Side-chain changes in a minibinder designed against Mms2

The target is the E2 ubiquitin-conjugating protein Mms2 from Coemansia.

Target sequence: MAKVPRNFRLLDELEKSEKGASDGSCTYGLERPEDDIFMVNWVGSILGPHNSLFQNRIYTLKLTCGENYPEVPPTVVFVTKINLGTVVGPDGTVDPKQLDVLNRWEPTSSHTLQSVLSGLRSLMSKDPYRKIPQPEEGSTYPAKKPDAAAACK

Starting binder sequence: SSLKIEELEEIVDYIKDLEKRITSDRVREMFKKNVEIQIEYLEEFKEQLKESDFKDEEEKEERLEKVDRLIERLR

Computed backbone of the complex, before any changes:
């Protein structure tokens, strides 16, 4: 299949998100659908899996689809604090080398925003991650101030 | 441009198939806006093709006609 234009690939993913996952374990959608014509800024949620120290918690994430999506994978940042060892850094950023779907990213119909969320939830359900003590429920990473970073002296 | 007509045909096929699968009014509204952008892209591709240095004018005209048909499929 030829390369599908970025926006139509993302519209396909958005339509699928409207139907939702059958079990409701992961959801995603546009952060500001009225303003984000190019579908850059997404919000996702993951229900902590049963039989884990994540259970009964909802984890919110930001997924950013840049200009070169799907050739380039999304960037993924947790909003809700989480301890996934080195998979998630101190600012909430998911290390793409430590999540299989991001590390082996291909611009195919099987590597999607849904598959990123499902991959993260799969890690949360497995040892050693499922037994890692977690931060206070509902605590969040501090917001980044981009003007300070751009003007750094 | 680097994009081939055959690839454009596959892209339009995908867009038309996606159109059939959309059930959400919000997604359909966004889809329509993005179809207009795609039509603008094809119009620009057509203009670049007109200005290109093709040796075979008959082949150039065939390609232009194919692009016109793809634009019409999206409308």

None of these binders has been made or tested, and all structures and effects on binding are predictions.

1. Were the binder to take on I15M+R21Y, the predicted result would be a large loss of binding. M15 still meets target F8, but Y21 lies against target E15 and gives up the arginine's salt bridge to target D12. Binder Y14 also loses its hydrogen bond to that aspartate. Removing a positive charge from this acidic patch may be costly, although the methionine could share the blame.

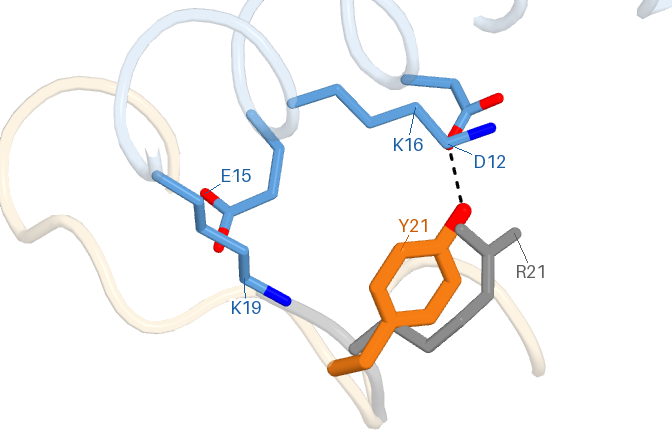
R21Y near target D12, E15, K16 and K19, with the old side chain in gray, the new one in orange and target residues in blue. Dashes in these pictures mark polar contacts in a single prediction; the text goes by what most predictions agree on, which may be fewer bonds.

2. R21Q+I22N+Q38I makes predicted binding much weaker. Q21 trades the salt bridge with target D12 for a backbone hydrogen bond to target K19, and binder Y14 again loses its bond to D12. N22 only grazes target E15, as the isoleucine did, and I38 stays against target F8. Both failed candidates lack R21, which suggests that its charge matters. The starting design remains the running best.

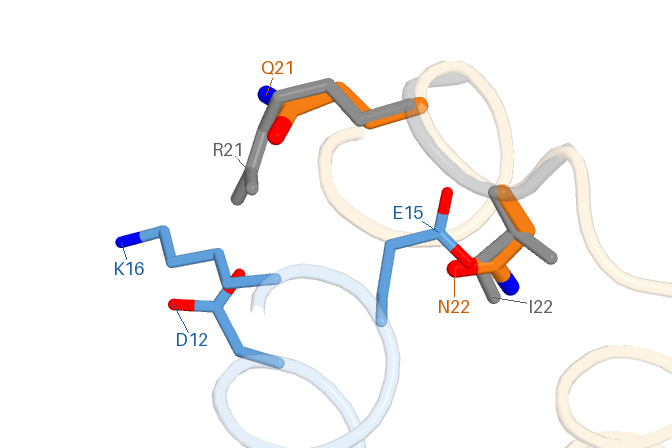
R21Q and I22N beside target D12, E15 and K16.

3. With Y14K+S24R on the binder, computed affinity roughly matches the running best. K14 keeps contact with target V4 and hydrogen-bonds to the backbone of target A2, but abandons the tyrosine's contacts with target M1, F8 and D12. R24 exchanges a backbone bond to target E15 for a salt bridge with target E18. Gains and losses may cancel, and neither change is kept.

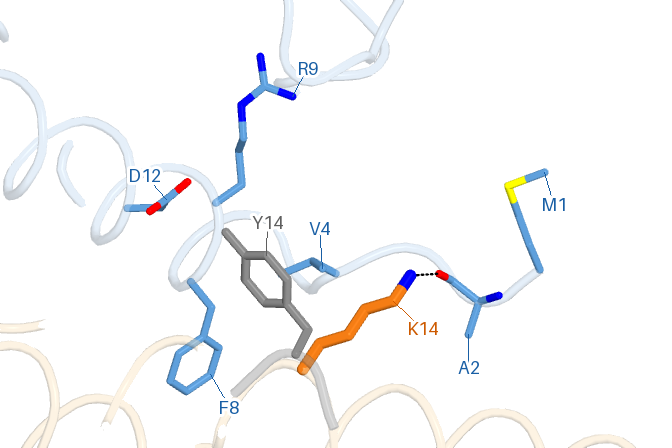
Y14K with target M1, A2, V4, F8 and D12.

4. Introducing I15F+R26G+F31K would be expected to bring a large loss of binding. The complex cannot be modelled reliably, so only the old contacts offer clues. Binder I15 and F31 both touch target F8, and F31 also meets target L11. Lysine would put a charge into this hydrophobic cluster, phenylalanine at 15 might crowd it, and glycine could weaken the binder's second helix.

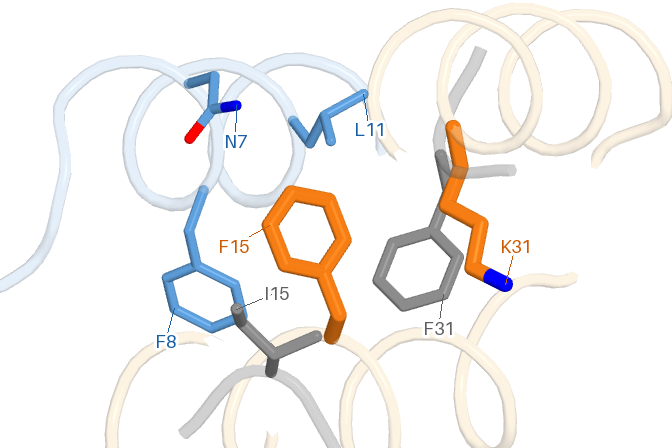
F31K and I15F near target N7, F8 and L11.

5. V27I+M30L makes modelled binding stronger. In the second helix, I27 retains the valine's contact with target L14 and reaches target E18 in place of E15. Binder L30 stays against target I37 and M39 while exchanging target L30 for L11. These branched side chains plausibly fit the nonpolar surface more closely, though their contributions cannot be separated. Despite the loss of binder S24's backbone bond to target E15, this candidate becomes the running best.

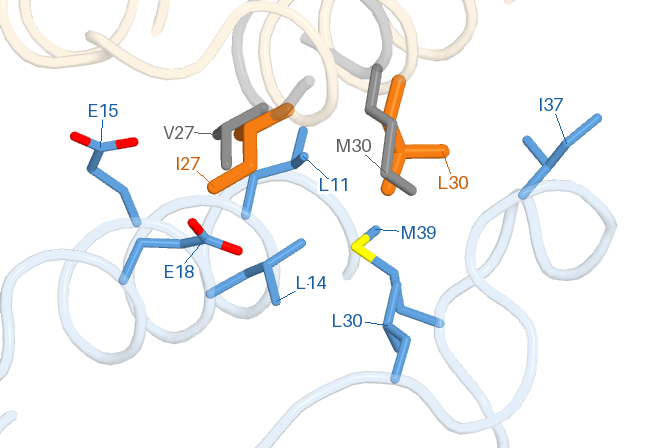
M30L and V27I among target L11, L14, E15, E18, L30, I37 and M39.

6. For the variant I22Y+N34Q+I37M, predicted affinity falls far below the running best. No dependable arrangement of the complex emerges. In the running best, binder N34 hydrogen-bonds to target N7 and the backbone of target I37, while binder I37 rests on target F38. The longer glutamine may not fit this space, but the methionine or the bulky tyrosine in the loop could also be responsible.

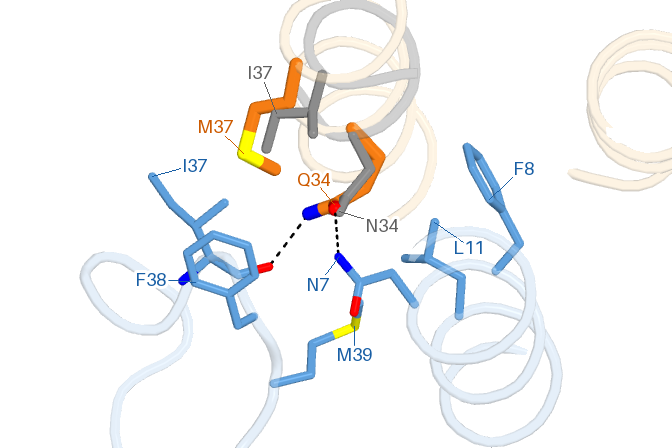
N34Q and I37M beside target N7, F8, L11, I37, F38 and M39.

7. Were the binder to adopt Y14F+T23L, the expected result would be little change in binding. F14 keeps a ring against target V4 and F8 but cannot hydrogen-bond to target D12. L23 loses the threonine's hydrogen bonds to target E15, which instead forms a salt bridge with binder R21. The new pairing may compensate for the missing bonds. The running best is unchanged.

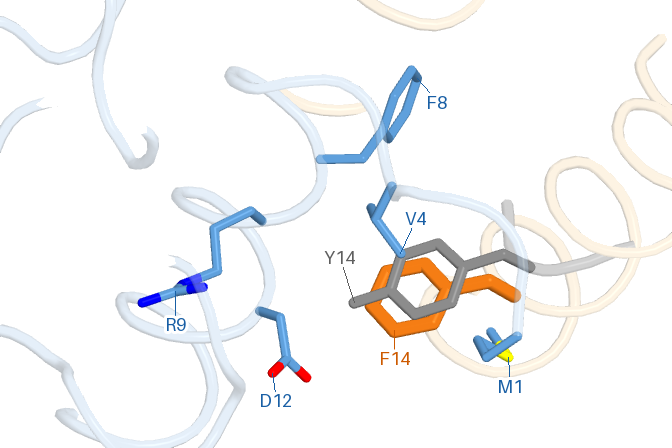
Y14F with target M1, V4, F8, R9 and D12.

8. L18I+N34F+V35Y makes computed binding much weaker. I18 loses the leucine's contact with target L11. F34 spreads onto target F38 and M39 but lacks the asparagine's hydrogen bonds, while Y35 meets target F8 as the valine did. Binder Y14 also loses its bond to target D12. Two added rings may overfill the space around target F8, so broader contact need not mean a better fit.

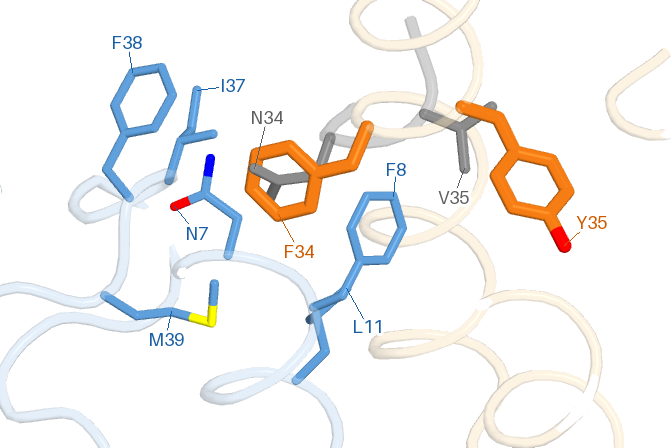
N34F and V35Y near target N7, F8, L11, I37, F38 and M39.

9. With E10Q+I27E+F31L, modelled affinity drops sharply relative to the running best. Q10 preserves the bond to the backbone of target A2, and L31 still touches target F8 and L11. E27, however, brings a negative charge close to target E18. Binder R26 loses its salt bridge to that glutamate, and binder T23 its bonds to target E15. Repulsion is a likely cause, perhaps compounded by the smaller side chain at 31.

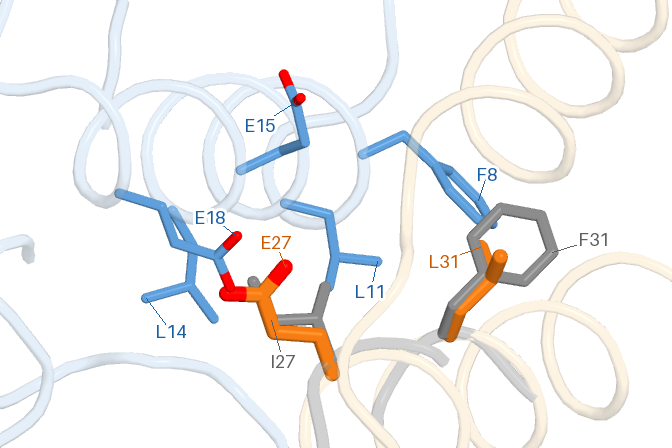
I27E and F31L with target F8, L11, L14, E15 and E18.

10. Adopting T23S+R26H would leave predicted binding about the same. Serine retains a hydroxyl and reproduces the threonine's hydrogen bonds to target E15. The shorter H26 loses both the salt bridge to target E18 and the contact with target P33, suggesting that neither is essential. The changes are not carried forward.

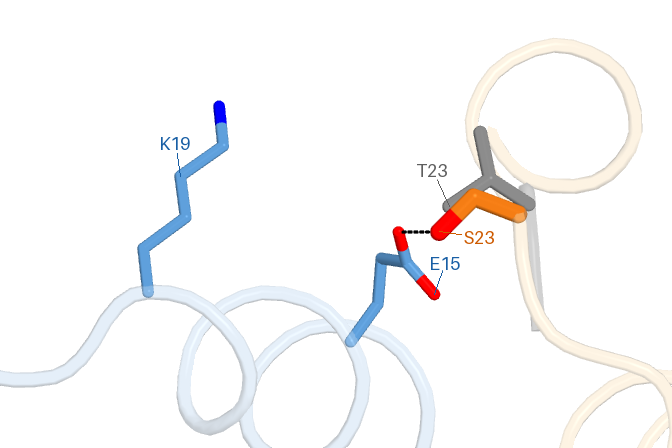
T23S beside target E15 and K19.

11. L30R+V35I makes expected binding weaker. I35 maintains the contact with target F8. R30 hydrogen-bonds to the backbone of target P33, D36 and I37, but surrenders the leucine's nonpolar contacts with target I37 and M39. Binder I37 also parts from target F38. The new bonds probably fail to repay the cost of placing a charge in a hydrophobic site.

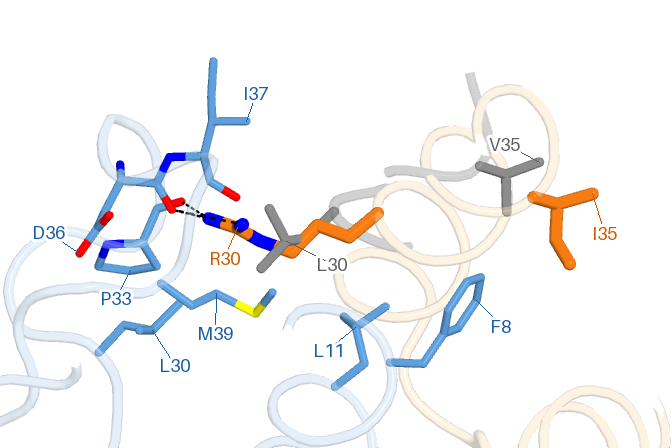
L30R and V35I among target F8, L11, P33, D36, I37 and M39.

12. For the variant E7F+I15R, computed affinity lies far below the running best. The binder's placement becomes too uncertain to assign contacts. Previously, binder E7 touched target A2 and binder I15 touched target F8. Arginine is a poor substitute in a nonpolar cluster, and every replacement of I15 so far has accompanied a large loss, although always alongside other changes.

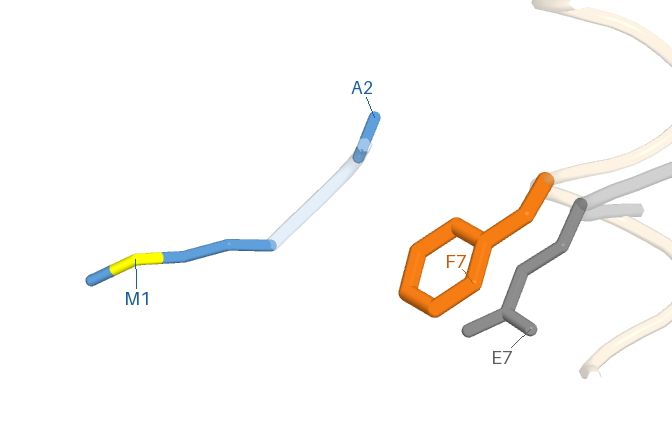
E7F near target M1 and A2.

13. Were the binder to take on I5V+Q38Y+L64I, the predicted result would be an improvement in binding. Y38 keeps the glutamine's contact with target F8 and extends to target P5, whose ring is a good partner for an aromatic side chain. Binder positions 5 and 64 make no lasting contact with the target before or after. Tyrosine is thus the likeliest contributor, though it is not tested alone. Binder R26 loses its salt bridge to target E18, yet all three changes enter the running best.

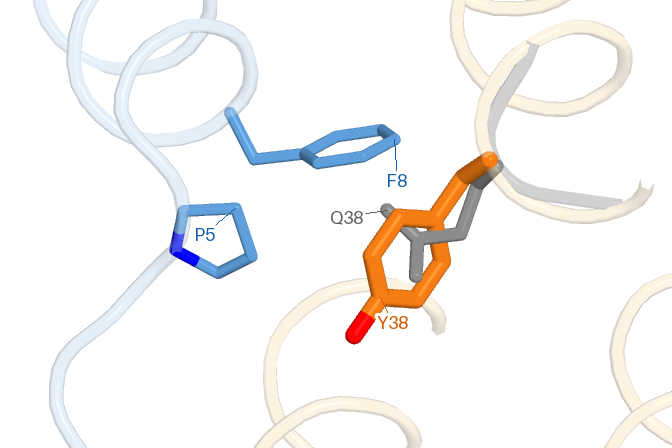
Q38Y with target P5 and F8.

14. S1N+Y14F makes modelled binding essentially no different. Binder position 1 remains out of contact with the target. F14 retains the tyrosine's contacts with target V4, F8 and D12 apart from the hydrogen bond, while binder R21 and R26 gain salt bridges to target E15 and E18, respectively. As in candidate 7, the hydroxyl appears dispensable. Neither change is retained.

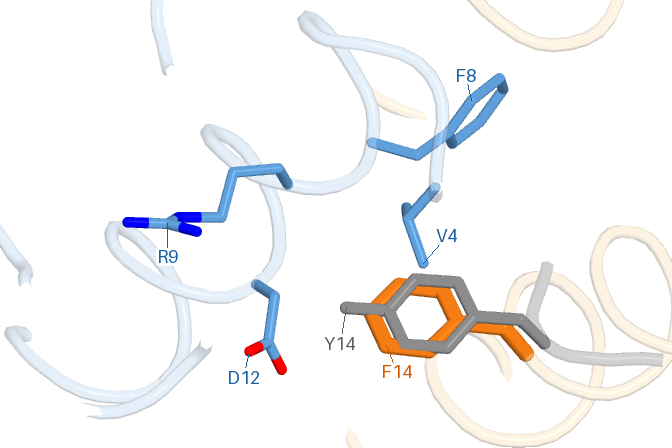
Y14F beside target V4, F8, R9 and D12.

15. With I11T+Y14R, predicted affinity decreases relative to the running best. The smaller, polar T11 loses the isoleucine's hold on target A2 and P5. R14 merely brushes P5, leaving target V4, F8 and D12, and binder E7 and E10 separate from target A2. The first helix seems to release the target's N-terminus. Since lysine at 14 was tolerated in candidate 3, the loss of I11 may matter more.

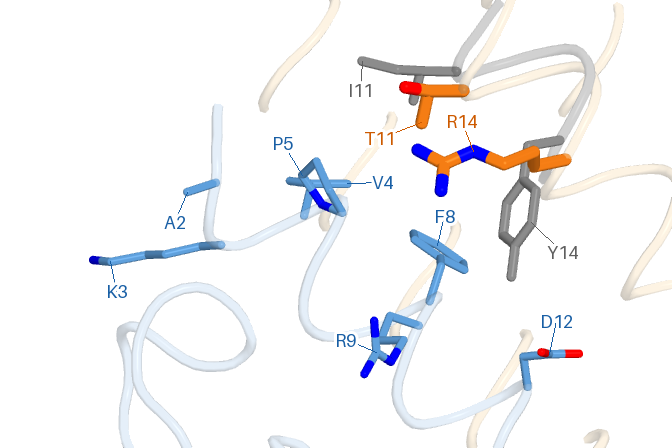
Y14R and I11T near target A2, V4, P5, F8 and D12.

16. Introducing L30R+F31M would be expected to reduce binding. M31 touches target F8 and L11, as the phenylalanine did. R30 again bonds to the backbone of target P33, D36 and I37, this time keeping contact with target M39 but still losing the nonpolar contact with target I37. A second setback with arginine supports a preference for a hydrophobic residue here, though losing the ring at 31 may contribute.

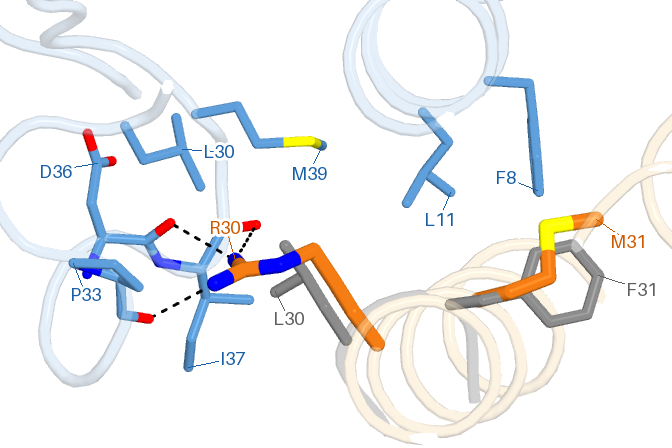
L30R and F31M among target F8, L11, P33, D36, I37 and M39.

17. I22N+R26M+N34I leaves computed binding about level with the running best. N22 remains marginal to target E15, and M26 adds target L14 to the arginine's contact with target P33. I34 replaces the asparagine's hydrogen bonds with nonpolar contact extending to target F38 and M39. Those bonds therefore seem replaceable, and the losses in candidates 6 and 8 may reflect side-chain shape or the accompanying changes. This candidate is not adopted.

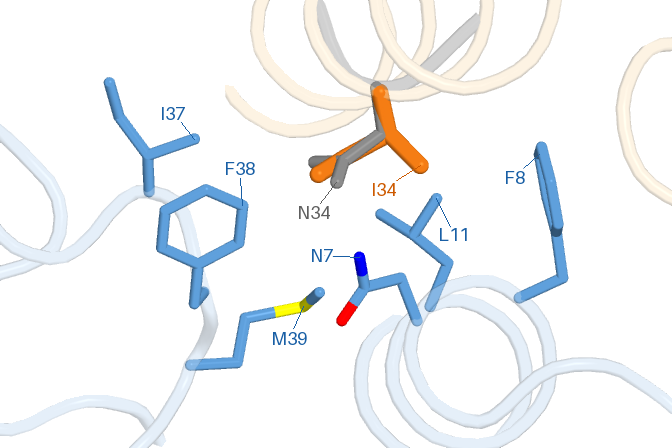
N34I with target N7, F8, L11, I37, F38 and M39.

The best design overall is candidate 13, which carries I5V+V27I+M30L+Q38Y+L64I. Its interface is modelled with confidence, and it is predicted to bind far better than the starting design.

Final binder sequence: SSLKVEELEEIVDYIKDLEKRITSDRIRELFKKNVEIYIEYLEEFKEQLKESDFKDEEEKEERIEKVDRLIERLR

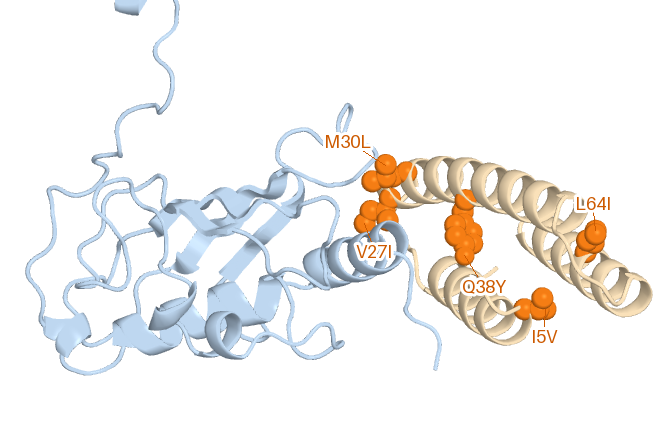
The final complex, with the target in pale blue, the binder in pale orange and side chains that differ from the start as orange spheres.

The predictions favor a binder whose first two helices enclose target F8 and L11 with closely fitted hydrophobic side chains, here I15, L18, F31 and V35. They favor isoleucine at binder position 27 against target L14, leucine at 30 against target L11, I37 and M39, and tyrosine at 38 against target P5 and F8. Binder I11 covers target A2 and P5, and binder I37 meets target F38. At the acidic edge, the preference is for arginine at binder position 21, within reach of target D12 and E15.

There appears to be more freedom at binder positions 14, 23, 24 and 26, and position 34 accommodates asparagine or isoleucine. Because changes always come in groups, each preference is an inference. The predictions weigh against charged residues at binder positions 15, 30 and 31, an acidic residue at 27 beside target E18, a small polar residue at 11, and paired aromatic rings at 34 and 35. Overall, they favor preserving the nonpolar fit over trading it for additional hydrogen bonds.